# A nanobody against a SiaC family domain

A glycine lay exposed on one of the target's helices, offering a partner nothing but backbone, with isoleucines nearby and a strand edge farther along the surface. The target was a SiaC family regulatory phosphoprotein domain-containing protein from a Bacteroidota bacterium, and the binder was a nanobody. All structures and binding outcomes described here were computed, and none was measured.

Target sequence: MNVLKIDSTDDSPSIYLDAENLVFKIHGVSIPENANATFLPVIEWIDNYCNDIDTLKCEFFFQYLSSSTHTVLFHLLQKLEDLYKKGKNYSILWCYEKPDEDMLKTGINFSGILDIPFEFEPKD

Starting nanobody: QVQLVESGGGLVQPGGSLRLSCAASGFTISSNVMSWVRQAPGEGFEWVSSIRTDGTTRDGDSAKGRFTTSRDDAKNTLYLQMSNLQPEDTGVYYCATAYLNDDGDPDLSWGQGTQVTVSS

A model of the two together, with the target as the first chain:
Amino acid sequence: MNVLKIDSTDDSPSIYLDAENLVFKIHGVSIPENANATFLPVIEWIDNYCNDIDTLKCEFFFQYLSSSTHTVLFHLLQKLEDLYKKGKNYSILWCYEKPDEDMLKTGINFSGILDIPFEFEPKD
Amino acid sequence: QVQLVESGGGLVQPGGSLRLSCAASGFTISSNVMSWVRQAPGEGFEWVSSIRTDGTTRDGDSAKGRFTTSRDDAKNTLYLQMSNLQPEDTGVYYCATAYLNDDGDPDLSWGQGTQVTVSS
Repeated sequence: MNVLKIDSTDDSPSIYLDAENLVFKIHGVSIPENANATFLPVIEWIDNYCNDIDTLKCEFFFQYLSSSTHTVLFHLLQKLEDLYKKGKNYSILWCYEKPDEDMLKTGINFSGILDIPFEFEPKD
Repeated sequence: QVQLVESGGGLVQPGGSLRLSCAASGFTISSNVMSWVRQAPGEGFEWVSSIRTDGTTRDGDSAKGRFTTSRDDAKNTLYLQMSNLQPEDTGVYYCATAYLNDDGDPDLSWGQGTQVTVSS
């Protein structure tokens, strides 16, 4: 099983995906010049490994999201939702900084239009 | 066109109960995940709970064991039954949902809020 680990930059998040240890974490700022290219490795990891993973809590913690990242992220969340609809025990943990009203609203927005269960965790 | 109107807040003593309502118009609440969120004075927002389209709920740590989220599909109304209220539950309570707009993108609806004050 493969591990995808990408360190954060000033304008792209850190990514840590590990199929064997059931880790899915994407944290940081996302304002990349090409959001599709930034998240393509995550999409490919999901396609290659998630059919064999029956349980996954997918953790997202962003300090900022560009509008182009919003669109790519929605597509990524839909792929996780498809796995949930196939009967897998998948869920979204949407973390947000406690004063960040906009990030909480973004997570609530996604949760309102997707069937995959969301939980929200404020960070001090 | 989509509107959410919260009501049922007020002043209550510690240990008391309140039932909040969120009247929805412009969409069918059973077609969307609905959420309760609160903001305490001088603090950020805290997710309270969500109810999914199949009627199951997810609760934040502050709500577990004390608050129950439900909906009445015939009245198109979301409810939050709060019990054993404490001063730290004081704040403005909002209901929220998202819907797909004409472009197929998610858009957010968030009510104006209802004030809950727990004070002796």

Residues are numbered sequentially along each chain, without an antibody numbering scheme. The glycine was target G112, and in the starting model binder V33 of CDR1 and A98 of CDR3 both rested against it. Binder L100 and P106 covered the neighboring target I113, while L108 and W110 lay against target K105.

The framework took a large share of the interface. The backbones of binder F45 and W47 hydrogen-bonded to target Y96, and binder E43 formed a salt bridge with target K98. From CDR2, R52 and R58 reached toward target P117. Each candidate carried a single mutation and was compared with the baseline, the best design up to that point.

## The base of CDR3 and the strand edge

Introducing A96M into the binder sharply decreased its predicted affinity for the target. The alanine, at the base of CDR3, had only grazed target I108, and with methionine no reliable arrangement of the complex emerged. Methionine suits hydrophobic surfaces but needs room, which this position probably lacked. The starting design remained the baseline.

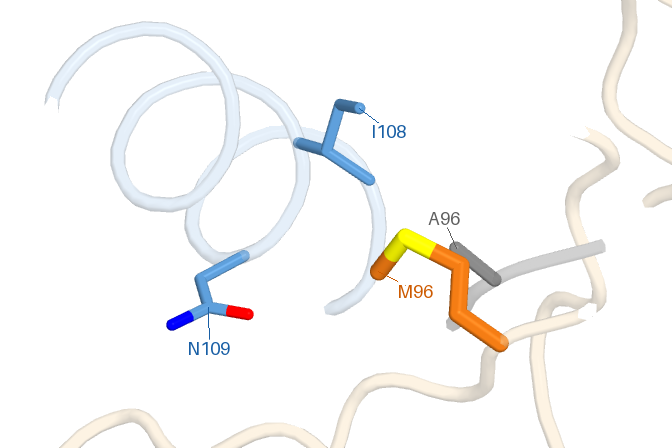
Binder A96M beside target I108 and N109, with the old side chain in gray, the new one in orange and target residues in blue. The close-ups each come from a single predicted structure, whose polar contacts are dashed; some don't hold up in repeat predictions, and the text doesn't count them.

The next mutation, R58H in CDR2, brought a predicted gain in complex formation. Arginine had packed against target P117 and E119, where a loop runs into a strand, and histidine kept the same partners. The contacts therefore did not explain the gain, although a compact ring may lie against a proline with less loss of freedom than a long, flexible chain. R58H was carried forward.

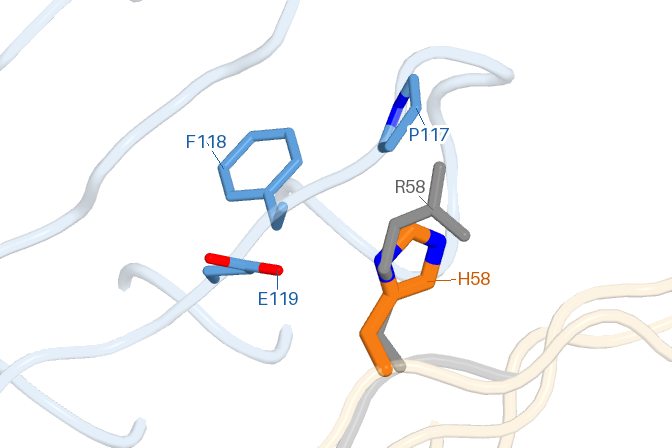
Binder R58H with target P117, F118 and E119.

With A96R, affinity was expected to fall steeply. In this baseline the alanine made no lasting contact with the target, yet arginine in its place left the complex without a dependable pose. Two long side chains, one neutral and one charged, had now fared alike, which suggested that size was the shared difficulty. Alanine was retained.

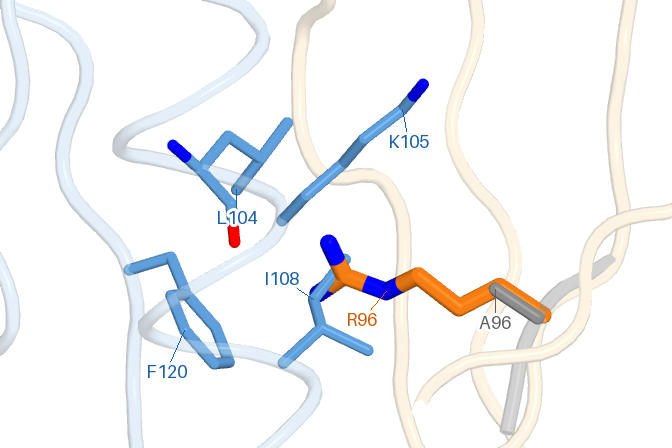
Binder A96R, laid onto the earlier design's pose, near target L104, K105, I108 and F120.

## The helix around target G112

The V33E mutation in CDR1 severely compromised modelled affinity. Valine had packed on target G112, whereas the glutamate candidate could not be placed on the target with confidence. A carboxylate pressed against a glycine would give up water without finding a positive partner, and that cost, together with the added length, was a plausible cause. The baseline stood.

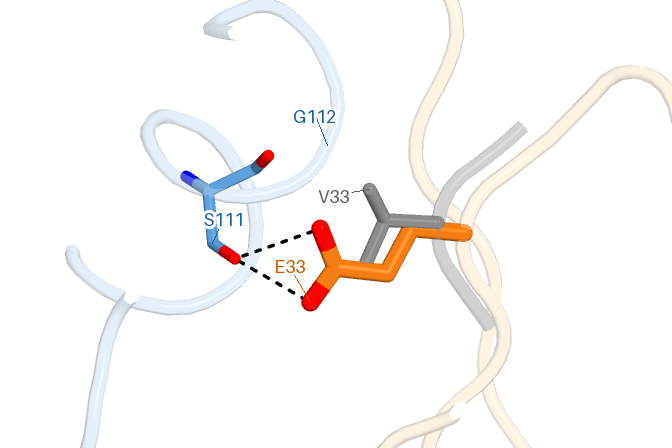
Binder V33E facing target S111 and G112.

The predicted affinity conferred by A98G, in CDR3, exceeded that of the baseline. Alanine had packed on target N109 and G112, while glycine only brushed these residues and target I108 and I113. The added contacts appeared elsewhere: binder N32 hydrogen-bonded to the backbone of target G112, binder L100 regained its packing on target I113, and binder L108 packed on target N109.

Removing a methyl group may have let the surrounding loops settle more closely around the helix, so that one residue's lost contact was repaid by its neighbors. A98G joined R58H in the baseline.

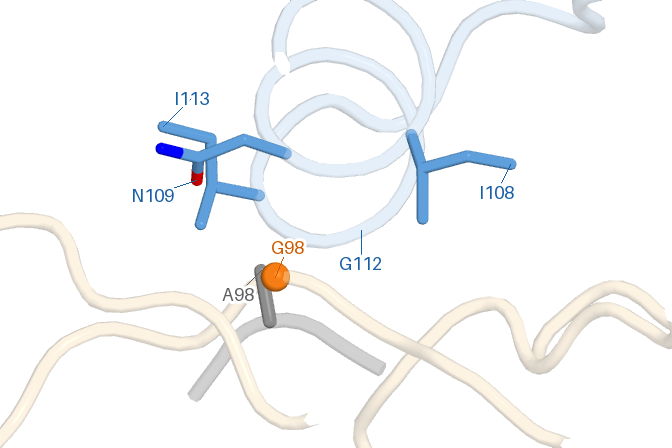
Binder A98G with target I108, N109, G112 and I113.

With binder L108I, farther along CDR3, the complex seemed about as tightly bound in the prediction. Leucine had packed on target K105, I108 and N109, and isoleucine kept the lysine and isoleucine contacts but not the asparagine. Either isomer could apparently supply a nonpolar surface for target I108 and the aliphatic stem of K105. Leucine stayed.

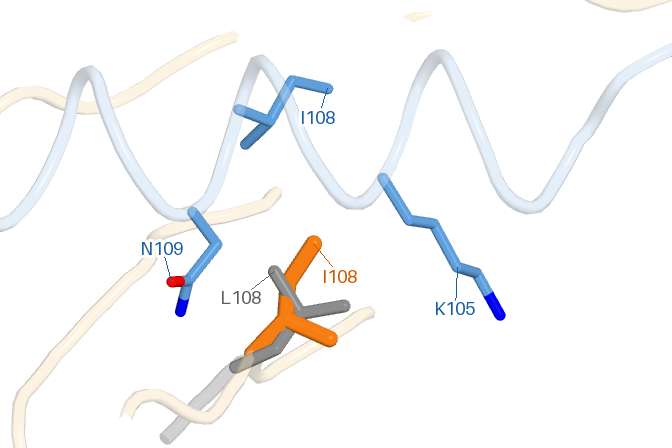
Binder L108I against target K105, I108 and N109.

Introducing N32T into CDR1 left computed affinity essentially unchanged. Threonine, like asparagine, hydrogen-bonded to the backbone of target G112. Both residues are small and polar, and the preserved bond was consistent with the similar outcome. The mutation was not adopted.

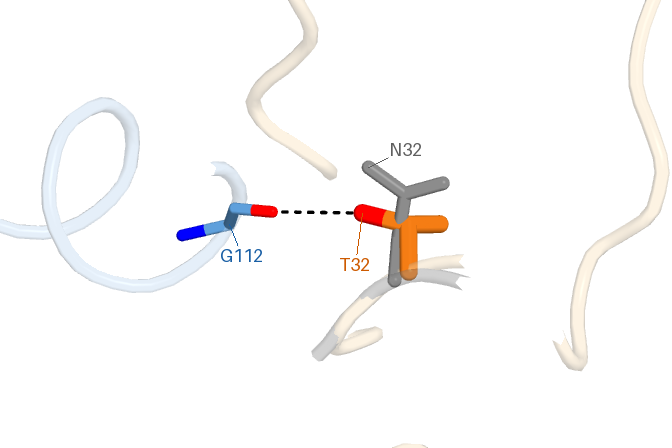
Binder N32T next to target G112.

## CDR2 and the loop at target D115

For R52I, the predicted consequence was a loss in binding. Binder R52 had hydrogen-bonded to target Y84, packed on Y84 and P117, and formed a salt bridge with target D115. Isoleucine kept only a faint touch on Y84, and binder H58 also lost its packing on target E119. A short, branched hydrocarbon could supply neither the reach nor the charge of arginine, which probably loosened this side of the interface. Arginine was kept.

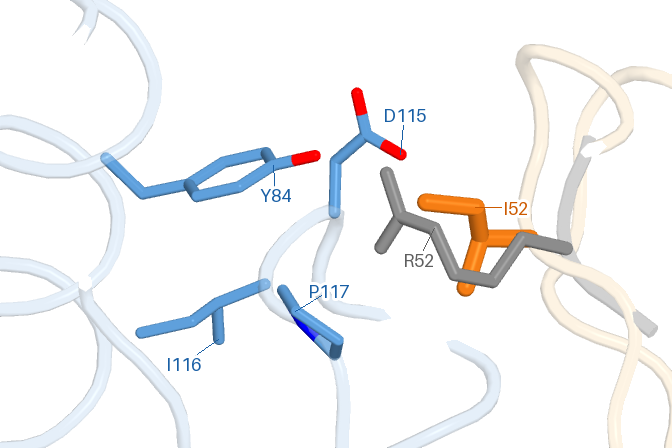
Binder R52I with target Y84, D115, I116 and P117.

In the case of R52M, affinity was expected to stay roughly where it was. The nanobody, however, took a different pose, in which methionine lightly touched target H70, D102 and T106 in place of the arginine's partners. The tie was thus between different modes of binding and did not show that methionine could do the arginine's job. Neither nonpolar replacement had preserved the original network, and the baseline was unchanged.

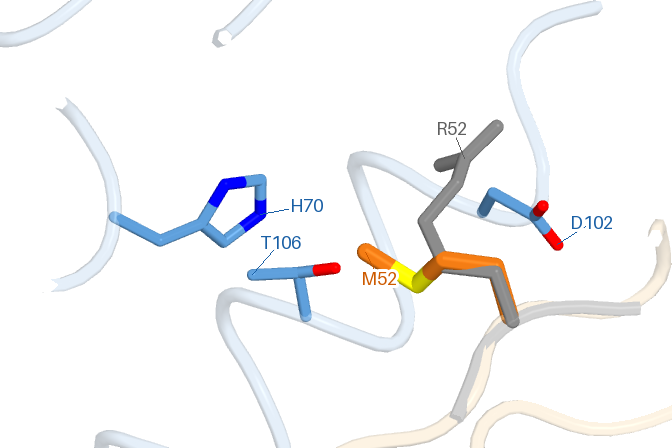
Binder R52M near target H70, D102 and T106, with the old binder laid onto the new pose.

## The helix face from target I108 to I113

The G98D mutation in CDR3 greatly weakened predicted binding. Glycine had lain in light contact with target I108, N109, G112 and I113, and aspartate yielded no convincing complex. At this position glycine had been favored over alanine, and aspartate fared far worse than glycine. That pattern suggested a close approach with little space for a side chain, least of all a charged one between isoleucines. Glycine remained.

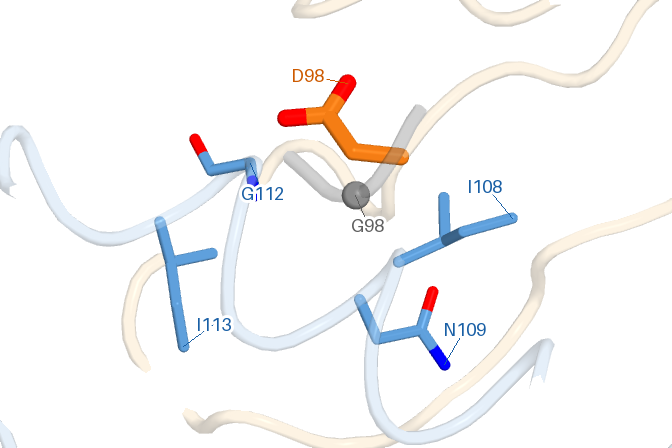
Binder G98D opposite target I108, N109, G112 and I113.

The modelled affinity conferred by S35G, at the end of CDR1, trailed far behind that of the baseline. Serine had touched target I108 and S111 only lightly, yet without it no trustworthy pose was found. Such slight contacts did not account for the size of the loss. Serine may have supported the nanobody's own local structure, which glycine would leave more flexible. The candidate was set aside.

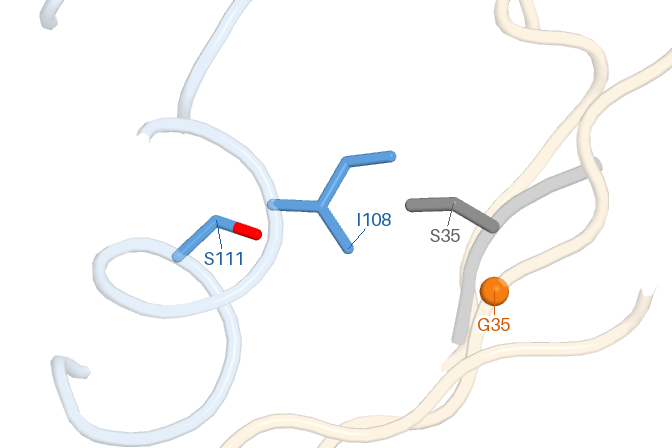
Binder S35G near target I108 and S111.

With V33T in CDR1, the computed complex seemed more tightly bound. Valine had packed on target S111 in this baseline, whereas threonine made lighter contact across S111, G112 and L114. Binder H58 meanwhile lost a hydrogen bond to target E119, so the contacts offered no clear explanation. Threonine keeps the size and branching of valine and, unlike glutamate, adds polarity without charge, which may suit a patch of serine and exposed backbone. V33T was carried forward.

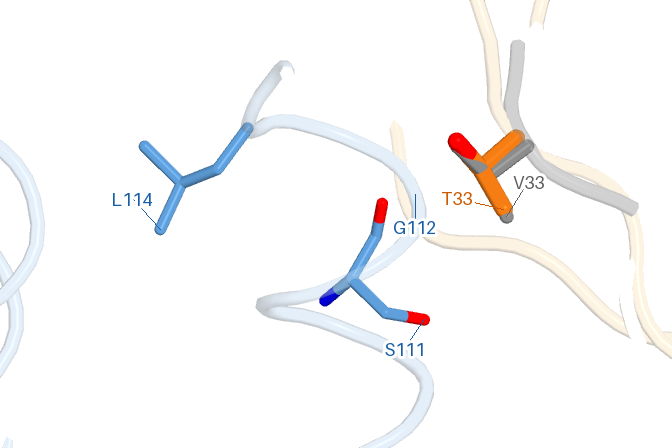
Binder V33T with target S111, G112 and L114.

Introducing T97G into CDR3 decreased predicted affinity. Threonine had skimmed target I108 and G112, while glycine made no persistent contact. Binder W110 gained packing on target I108, but this did not make up the difference. A glycine at 97, directly before the one at 98, may have made the base of the loop too mobile. Threonine was retained.

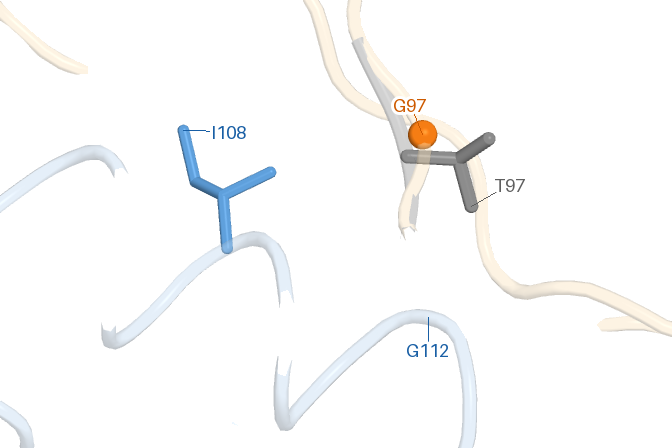
Binder T97G near target I108 and G112.

The L100W mutation in CDR3 made no appreciable difference to modelled complex formation. Leucine had packed on target I113, and tryptophan kept that contact while also reaching target F74. The position evidently had room for a large ring, but the extra contact brought no predicted advantage. Leucine stayed in the baseline.

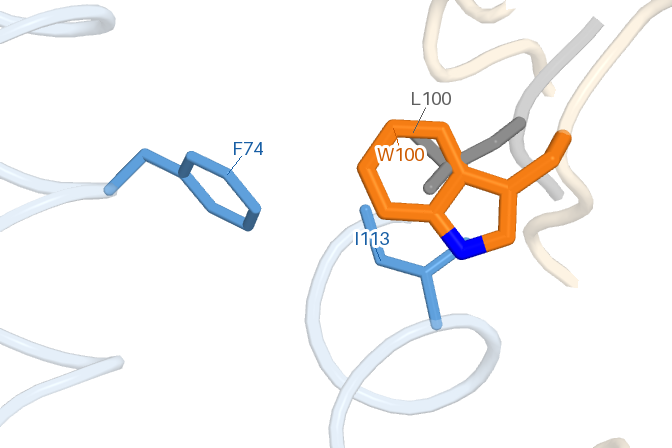
Binder L100W with target F74 and I113.

With S35V in CDR1, affinity was expected to decrease. Valine packed on target I108, where serine had only brushed I108 and S111, and binder W110 also gained packing on I108. Added hydrophobic contact thus accompanied a poorer outcome. Since glycine had also done worse than serine, the small size and the hydroxyl may both have mattered, though the contacts did not establish this. The mutation was not kept.

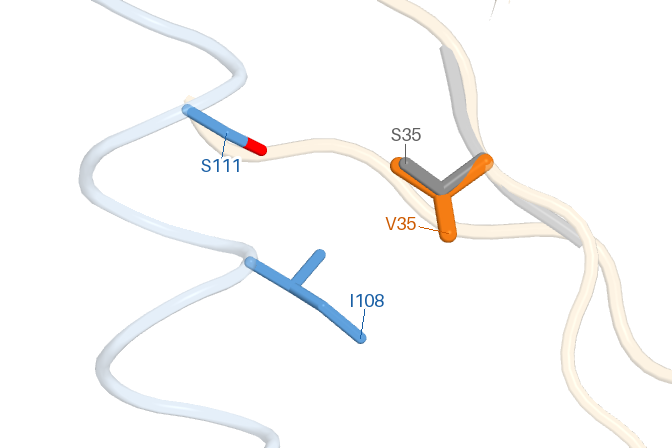
Binder S35V beside target I108 and S111.

## The whole interface

The best design overall combined R58H, A98G and V33T, and its predicted binding was far better than that of the starting nanobody, with a confidently modelled interface.

Final nanobody: QVQLVESGGGLVQPGGSLRLSCAASGFTISSNTMSWVRQAPGEGFEWVSSIRTDGTTHDGDSAKGRFTTSRDDAKNTLYLQMSNLQPEDTGVYYCATGYLNDDGDPDLSWGQGTQVTVSS

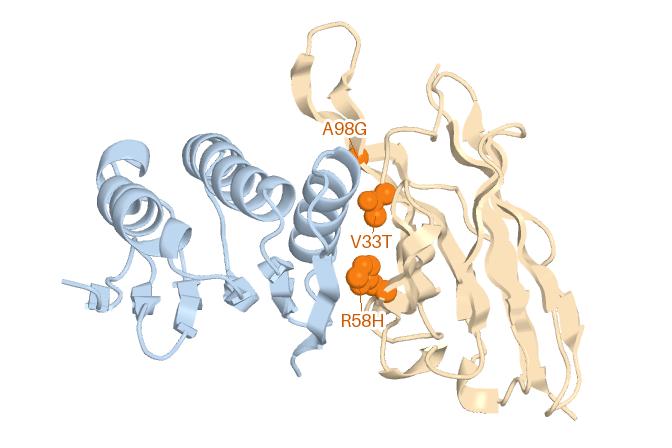
The whole final complex, with the target in pale blue, the binder in pale orange and the side chains that differ from the start as orange spheres.

The predictions favored a binder that approached the helix at target G112 with small, uncharged residues: glycine at 98, threonine at 33, serine at 35, alanine at 96 and threonine at 97. Either asparagine or threonine at binder 32 could bond to the G112 backbone. Around that center, nonpolar side chains at binder 100, 106, 108 and 110 covered target I113, I108 and the stem of K105, with some latitude in shape at 100 and 108.

In CDR2, the models favored arginine at 52 for target Y84 and D115, and histidine at 58 against target P117 and E119. The framework contacts were never varied but persisted from the start: binder E43 paired with target K98, F45 packed on target E101 and L104, W47 packed on target E119 and F120, and the backbones of both aromatic residues bonded to target Y96.

The changes to avoid, by these predictions, were long side chains at binder 96, acidic ones at 33 or 98, glycine at 35 or 97, valine at 35, and nonpolar replacements at 52, which either weakened the modelled complex or shifted its pose.